# A nanobody against a DUF7768 domain

The target is a DUF7768 domain-containing protein from Eubacteriales. Its site is a mostly helical surface that mixes hydrophobic and charged side chains, with strands and loops alongside. All structures and outcomes here are computed predictions, and none has been tested experimentally.

Target sequence: MLIYVAHPYNNEEKNKREVEEIIKTLVTNNPEHTFLSPIHTFGFMYDFVENYAQGINMCFNLLSICDRLILCGDWENSKGCKLEKGFAELRGIPTSIYDGGGIIN

Starting nanobody: QVQLVESGGGLVQAGGSLKVSCAASGRLDSDTNLAWFRQAPGKEREFVSGILWGDIPVYADSVKGRFTISRDNTKNTVSLQMDSLKPEDTAVYYCAAFSDTGKPSSGRNYFDYWGQGTQVTVSS

Computed backbone of the complex, before any changes:
Amino acid sequence: MLIYVAHPYNNEEKNKREVEEIIKTLVTNNPEHTFLSPIHTFGFMYDFVENYAQGINMCFNLLSICDRLILCGDWENSKGCKLEKGFAELRGIPTSIYDGGGIIN
Amino acid sequence: QVQLVESGGGLVQAGGSLKVSCAASGRLDSDTNLAWFRQAPGKEREFVSGILWGDIPVYADSVKGRFTISRDNTKNTVSLQMDSLKPEDTAVYYCAAFSDTGKPSSGRNYFDYWGQGTQVTVSS
């Protein structure tokens, strides 16, 4: 499966590094799956986009081709993560919360 | 508690336009997501359009460019302007609502509230 890994960003390096460690764990425990980080794909664009809707729509385009969404970190307090969750629910993309063990069925 | 009531359905010729509206009774928080689904006879219910919190519109590929979703918070309504209608758009259109703080879905559309539906019929 191609799996979208959502995490709060706020242009903070610590968030980017947290996602790196999560994806290393996920790859180790699920070698048959591929994990996509929107932070690592579009994070460098954080200060370039003047319209929040433009930035989130780019993420929606990536999520639309994924088989699953995984919510990580303090996602409940992240506007971006909540919009990604809402998009996944509209499109019927299965969603789960990262539990630290990283076994995907 | 929220009740959703659809209106504005009807019969229209192919190429025509129709506007369906959904009125909510009760309070919709700004973090409530609203959506339109449709179901044609013998088919599964399918996503048409949604408006996420922060007024971010989302469209199914089959309606993009033809349909426009809008939200009026002062009237507590969401509307779907449907232009360039095709016979394939014939369905019962349902309004639905869900919270962005709700439990993640396991791959089935689960929404907190559903309307009764309004029939849209597009004749060739």

Numbering runs sequentially along each chain rather than following an antibody scheme. At the start, CDR2 lies against target F60, L83, F87 and L90, while CDR3 reaches target K85, E89, T95 and I97. Each trial mutates the current lead, initially the starting nanobody, and is compared with it.

## Around target L90 and G92

Trial 1 combines N33D, L52Y, F98W and F111L, and comes out far behind in the prediction. Binder L52 originally rests on target F60, L83, G86, F87 and L90, and binder F98 and F111 share that L90, while binder N33 grazes target G86. The variant has no reliable pose. Larger rings at 52 and 98 may crowd the helix, but no single mutation can be blamed.

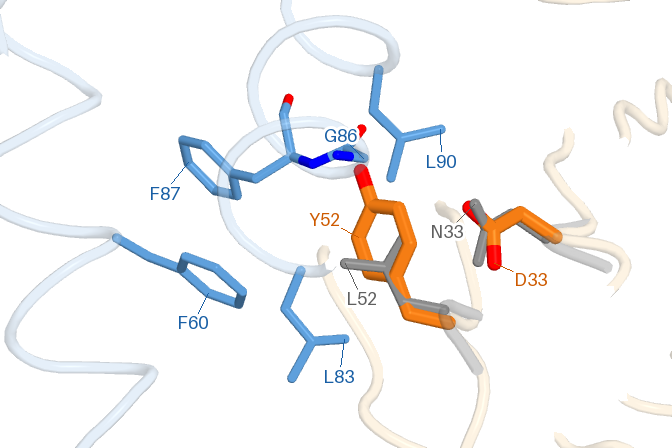
L52Y and N33D, laid onto the earlier pose by target F60, L83, G86, F87 and L90, with old side chains gray, new ones orange and target residues blue. Dashes in these pictures mark polar contacts in a single prediction; the description keeps to bonds found in a majority of the models.

Trial 2, N109I, falls behind. The asparagine brushes target E89, L90 and G92, whereas isoleucine brushes only E89. Elsewhere, binder V58 loses target L90 and binder I56 gains the target's own I56, suggesting a less favorable seating of CDR2.

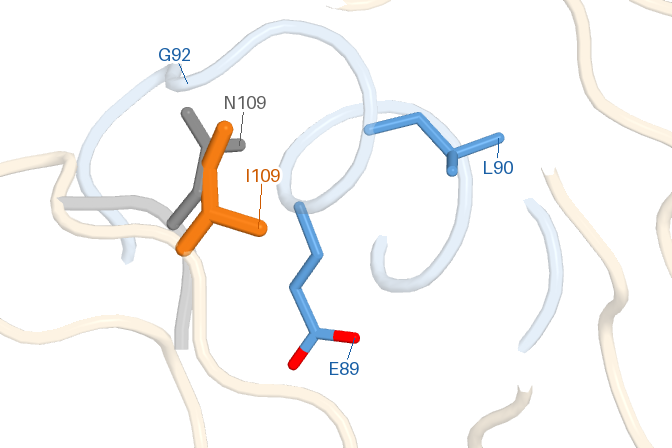
N109I beside target E89, L90 and G92.

With A35R, trial 3 lands far behind. The CDR1 alanine only just reaches target L90, and with arginine the binder cannot be placed confidently. A long, charged side chain probably lacks room beside this leucine.

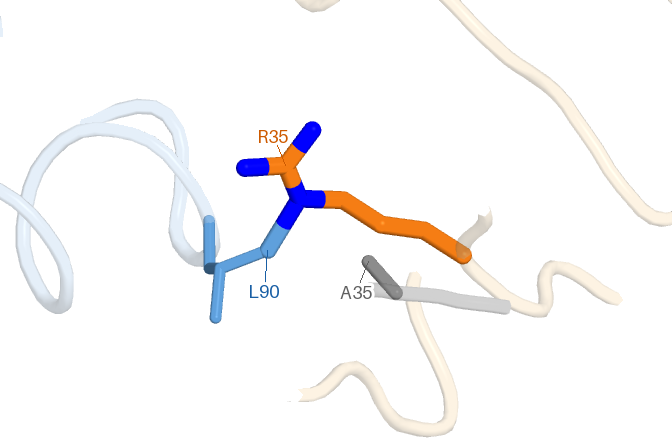
A35R next to target L90.

Trial 4 makes G107L and trails the current lead. Glycine lightly touches target G92 and P94, while leucine settles against target I97 instead. The new hydrophobic contact may cost CDR3 a conformation that glycine allows.

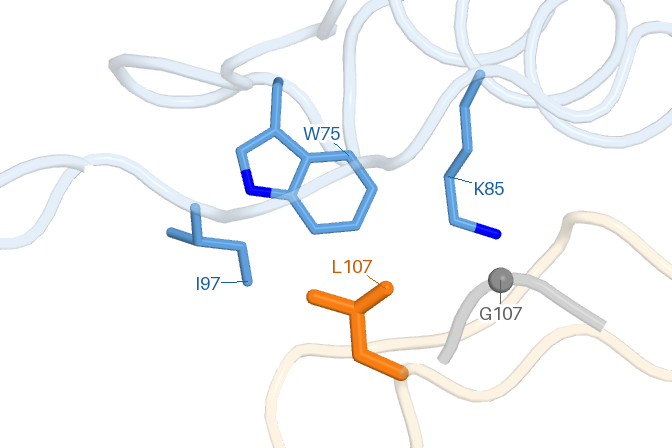
G107L near target W75, K85 and I97, with the old binder laid onto the new pose.

## CDR2 and the flank of CDR3

Trial 5, W53I, comes out ahead in the prediction and becomes the current lead. Tryptophan lies against target K79, K82 and L83, and isoleucine keeps K82 and L83. A compact aliphatic group may fit better against the leucine and the lysine's hydrocarbon stem, and the K79 contact appears dispensable.

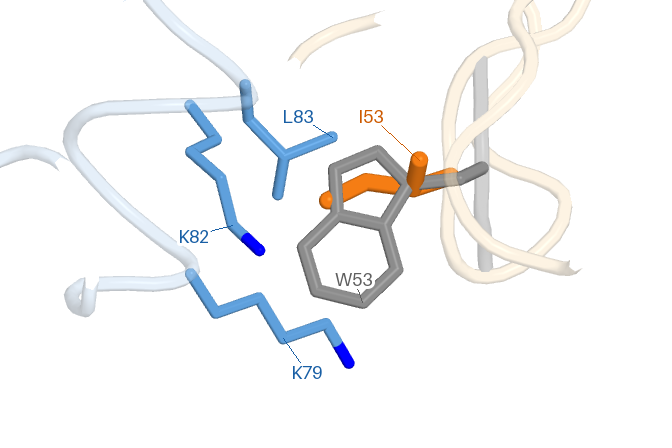
W53I with target K79, K82 and L83.

S105R puts trial 6 behind. In the current lead, serine skims target E89 and T95. Arginine finds no lasting partner, although binder K103 gains target I97. A positive charge near a glutamate evidently does not guarantee a salt bridge.

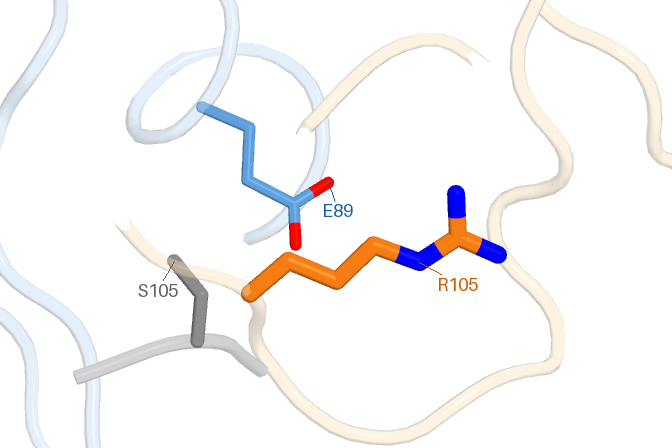
S105R near target E89.

Trial 7 joins L52I, I53Y, I56W and F111I, and finishes far behind. Binder residue 52 loses target F60 and F87, residue 53 keeps its partners, residue 56 adds target Y52 and I56, and residue 111 loses its faint contacts. New polar links join binder D61 to target R91 and binder Y110 to the target E89 backbone, but binder F98 leaves target G86 and E89, and binder D100 leaves target K82. The gains seem not to repay the lost packing, though the mutations' effects cannot be separated.

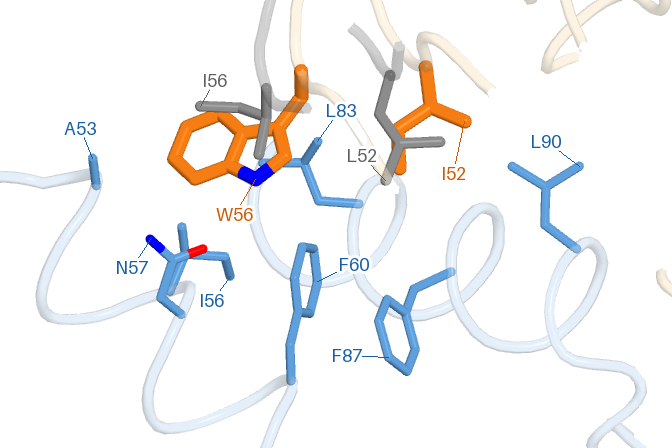
L52I and I56W among target A53, I56, F60, L83, F87 and L90.

In trial 8, I56L comes out behind. Leucine retains target A53, F60 and L83 and adds target I56, so the contacts do not explain the setback.

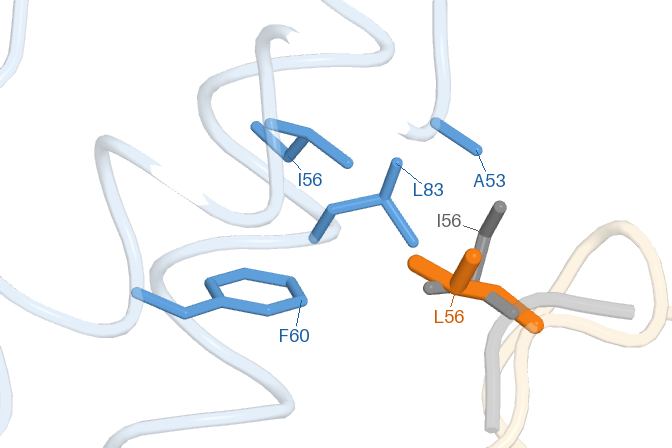
I56L against target A53, I56, F60 and L83.

Trial 9, Y110N, comes out about level and is not carried forward. The tyrosine's glancing contact with target E89 disappears, and binder F111 settles against that glutamate. The ring at 110 appears to contribute little.

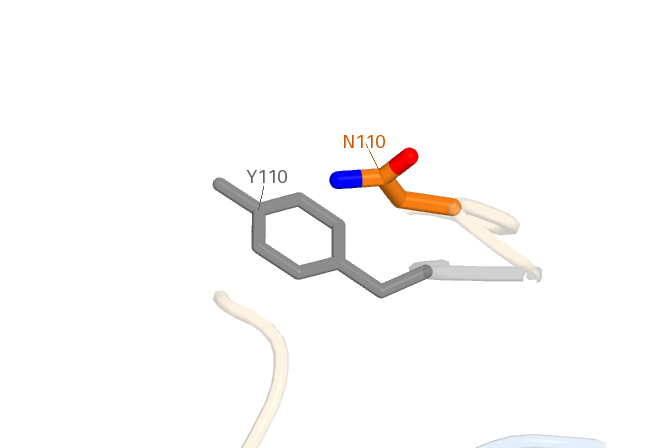
Y110N, with no target residue close enough to draw.

Trial 10 introduces L52R, Y59F, G102S and R108N, and the prediction puts it far behind. No dependable pose remains. Beforehand, binder Y59 and G102 make backbone hydrogen bonds to target R91 and K85 respectively, and binder R108 has no steady partner. Placing a charge in the hydrophobic patch that binder L52 covers is a plausible cause, but it is not tested alone.

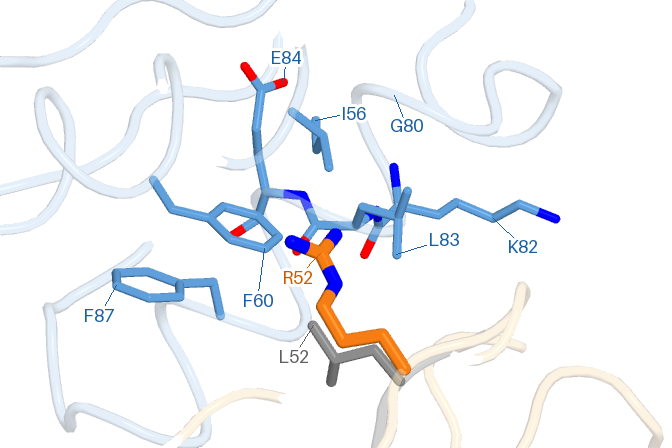
L52R laid onto the earlier pose, near target F60, L83 and F87.

Trial 11, with I53W, V58Y, D100E and P104T, also drops far behind, and its binding geometry is uncertain. Besides undoing W53I, it alters binder V58 on target F87 and L90, binder D100 on target K82, and binder P104 on target K85, T95 and I97. Crowding by tyrosine or the loss of proline's rigidity could contribute.

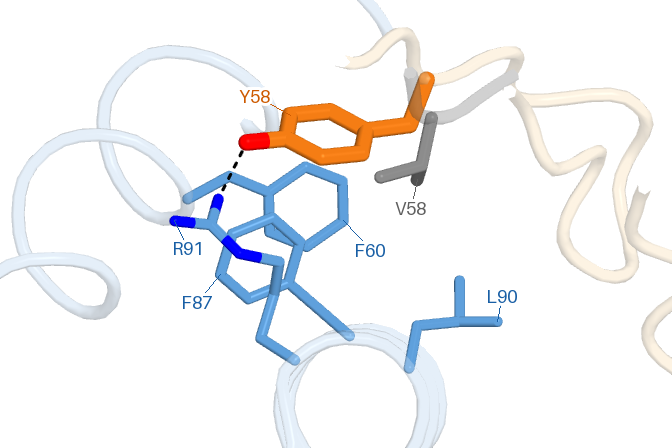
V58Y beside target F60, F87, L90 and R91.

I56M leaves trial 12 roughly even with the current lead, so isoleucine stays. Methionine keeps target A53 and F60 and trades target L83 for target I56. Given the leucine result, side-chain shape seems to matter here as well as hydrophobicity.

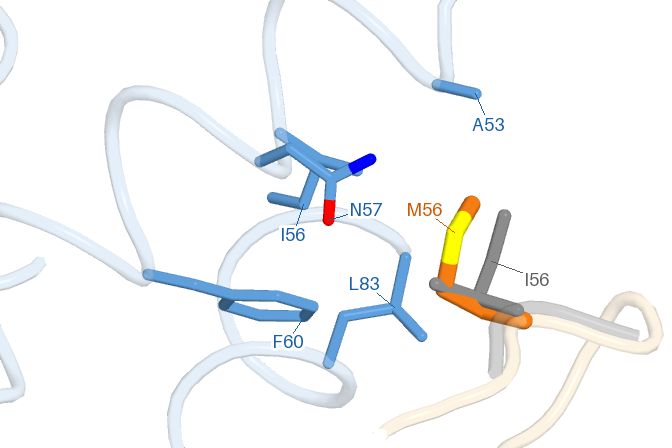
I56M with target A53, I56, N57, F60 and L83.

## CDR3 at target K82, K85 and E89

Trial 13 combines F98R, G102S, K103E and Y110N, and comes out ahead, so all four enter the current lead. Binder F98 lies on target G86, E89 and L90, whereas R98 packs against E89 and forms a salt bridge with it, despite the like charge of nearby target K85. Binder S102 preserves the backbone hydrogen bond to target K85, residues 103 and 110 lose marginal contacts, and binder P104 gains target L71. The salt bridge is an appealing explanation, but only Y110N has been tried alone, with little effect.

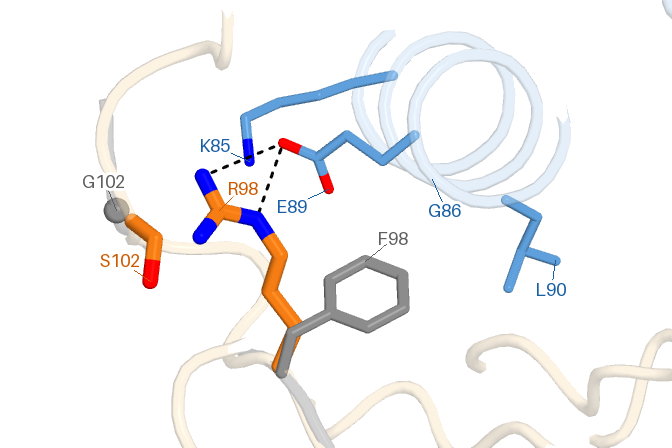
F98R and G102S by target K85, G86, E89 and L90.

Trial 14 makes I53P, D100S, P104T and S105R, and ends far behind. Binder residue 53 goes from packing against target K82 and L83 to merely grazing L83, and residue 100 loses its salt bridge with target K82. Where binder P104 nestles among target L71, W75, K85, T95 and I97, threonine only brushes K85. Backbone hydrogen bonds from binder 102 to target K85 and binder 105 to target T95 also vanish. Together, the mutations appear to loosen both loops.

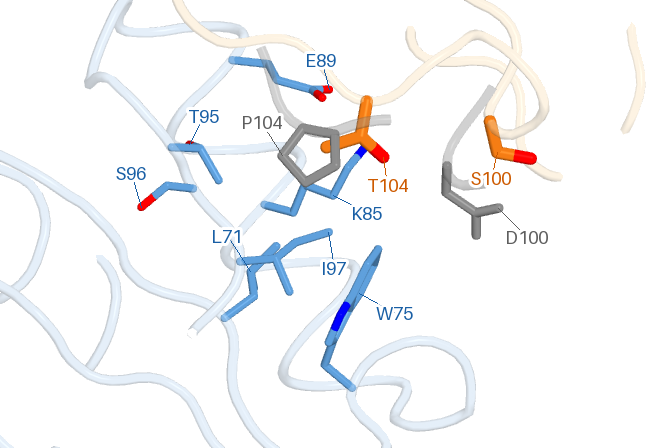
P104T and D100S near target L71, W75, K85, T95 and I97.

In trial 15, S105Y comes out behind in the prediction. Tyrosine keeps serine's backbone hydrogen bond with target T95 and adds packing against target E89. These contacts offer no clear cause, but together with S105R the result suggests that bulk is unwelcome here.

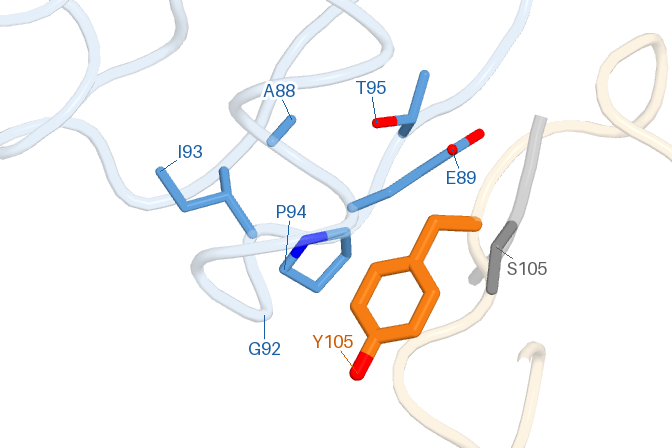
S105Y beside target E89, G92, P94 and T95.

Trial 16, D100S alone, moves ahead and becomes the current lead. Serine gives up aspartate's salt bridge with target K82 but still packs there, and gains a backbone hydrogen bond to target K85. Binder S105 loses its bond to target T95. The smaller, neutral residue may let the loop sit better against the helix. The setback in trial 14 therefore probably arises from the other mutations or from the combination.

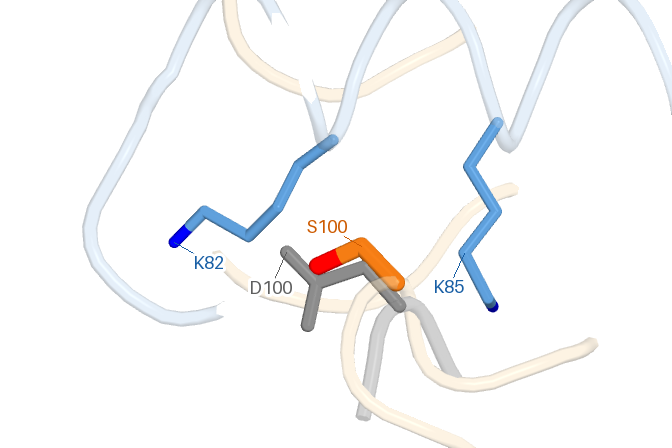
D100S with target K82 and K85.

## The whole interface

The best design carries W53I, F98R, D100S, G102S, K103E and Y110N. It comes out far ahead of the start, with a confidently predicted interface.

Final nanobody: QVQLVESGGGLVQAGGSLKVSCAASGRLDSDTNLAWFRQAPGKEREFVSGILIGDIPVYADSVKGRFTISRDNTKNTVSLQMDSLKPEDTAVYYCAARSSTSEPSSGRNNFDYWGQGTQVTVSS

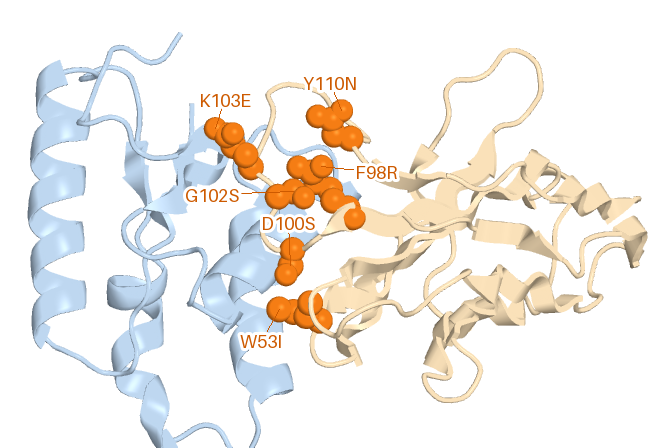
The final complex, with the target pale blue, the binder pale orange and side chains that differ from the start as orange spheres.

The predictions favor medium-sized aliphatic side chains at binder 52, 53, 56 and 58, covering target F60, L83, F87 and L90. Binder F47 and F111 also meet target L90, and binder Y59 makes a backbone hydrogen bond to target R91. In CDR3, they favor serine at 100, backbone hydrogen bonds from 100 and 102 to target K85, and proline at 104 against target W75, T95 and I97. Arginine at 98, facing target E89, is favored as part of a group of mutations.

They disfavor arginine at binder 35, bulk at 105, leucine at 56 or 107, and isoleucine at 109. Aromatic or charged residues at 52, tyrosine at 58 and threonine at 104 also look risky, although that evidence comes only from combined mutations.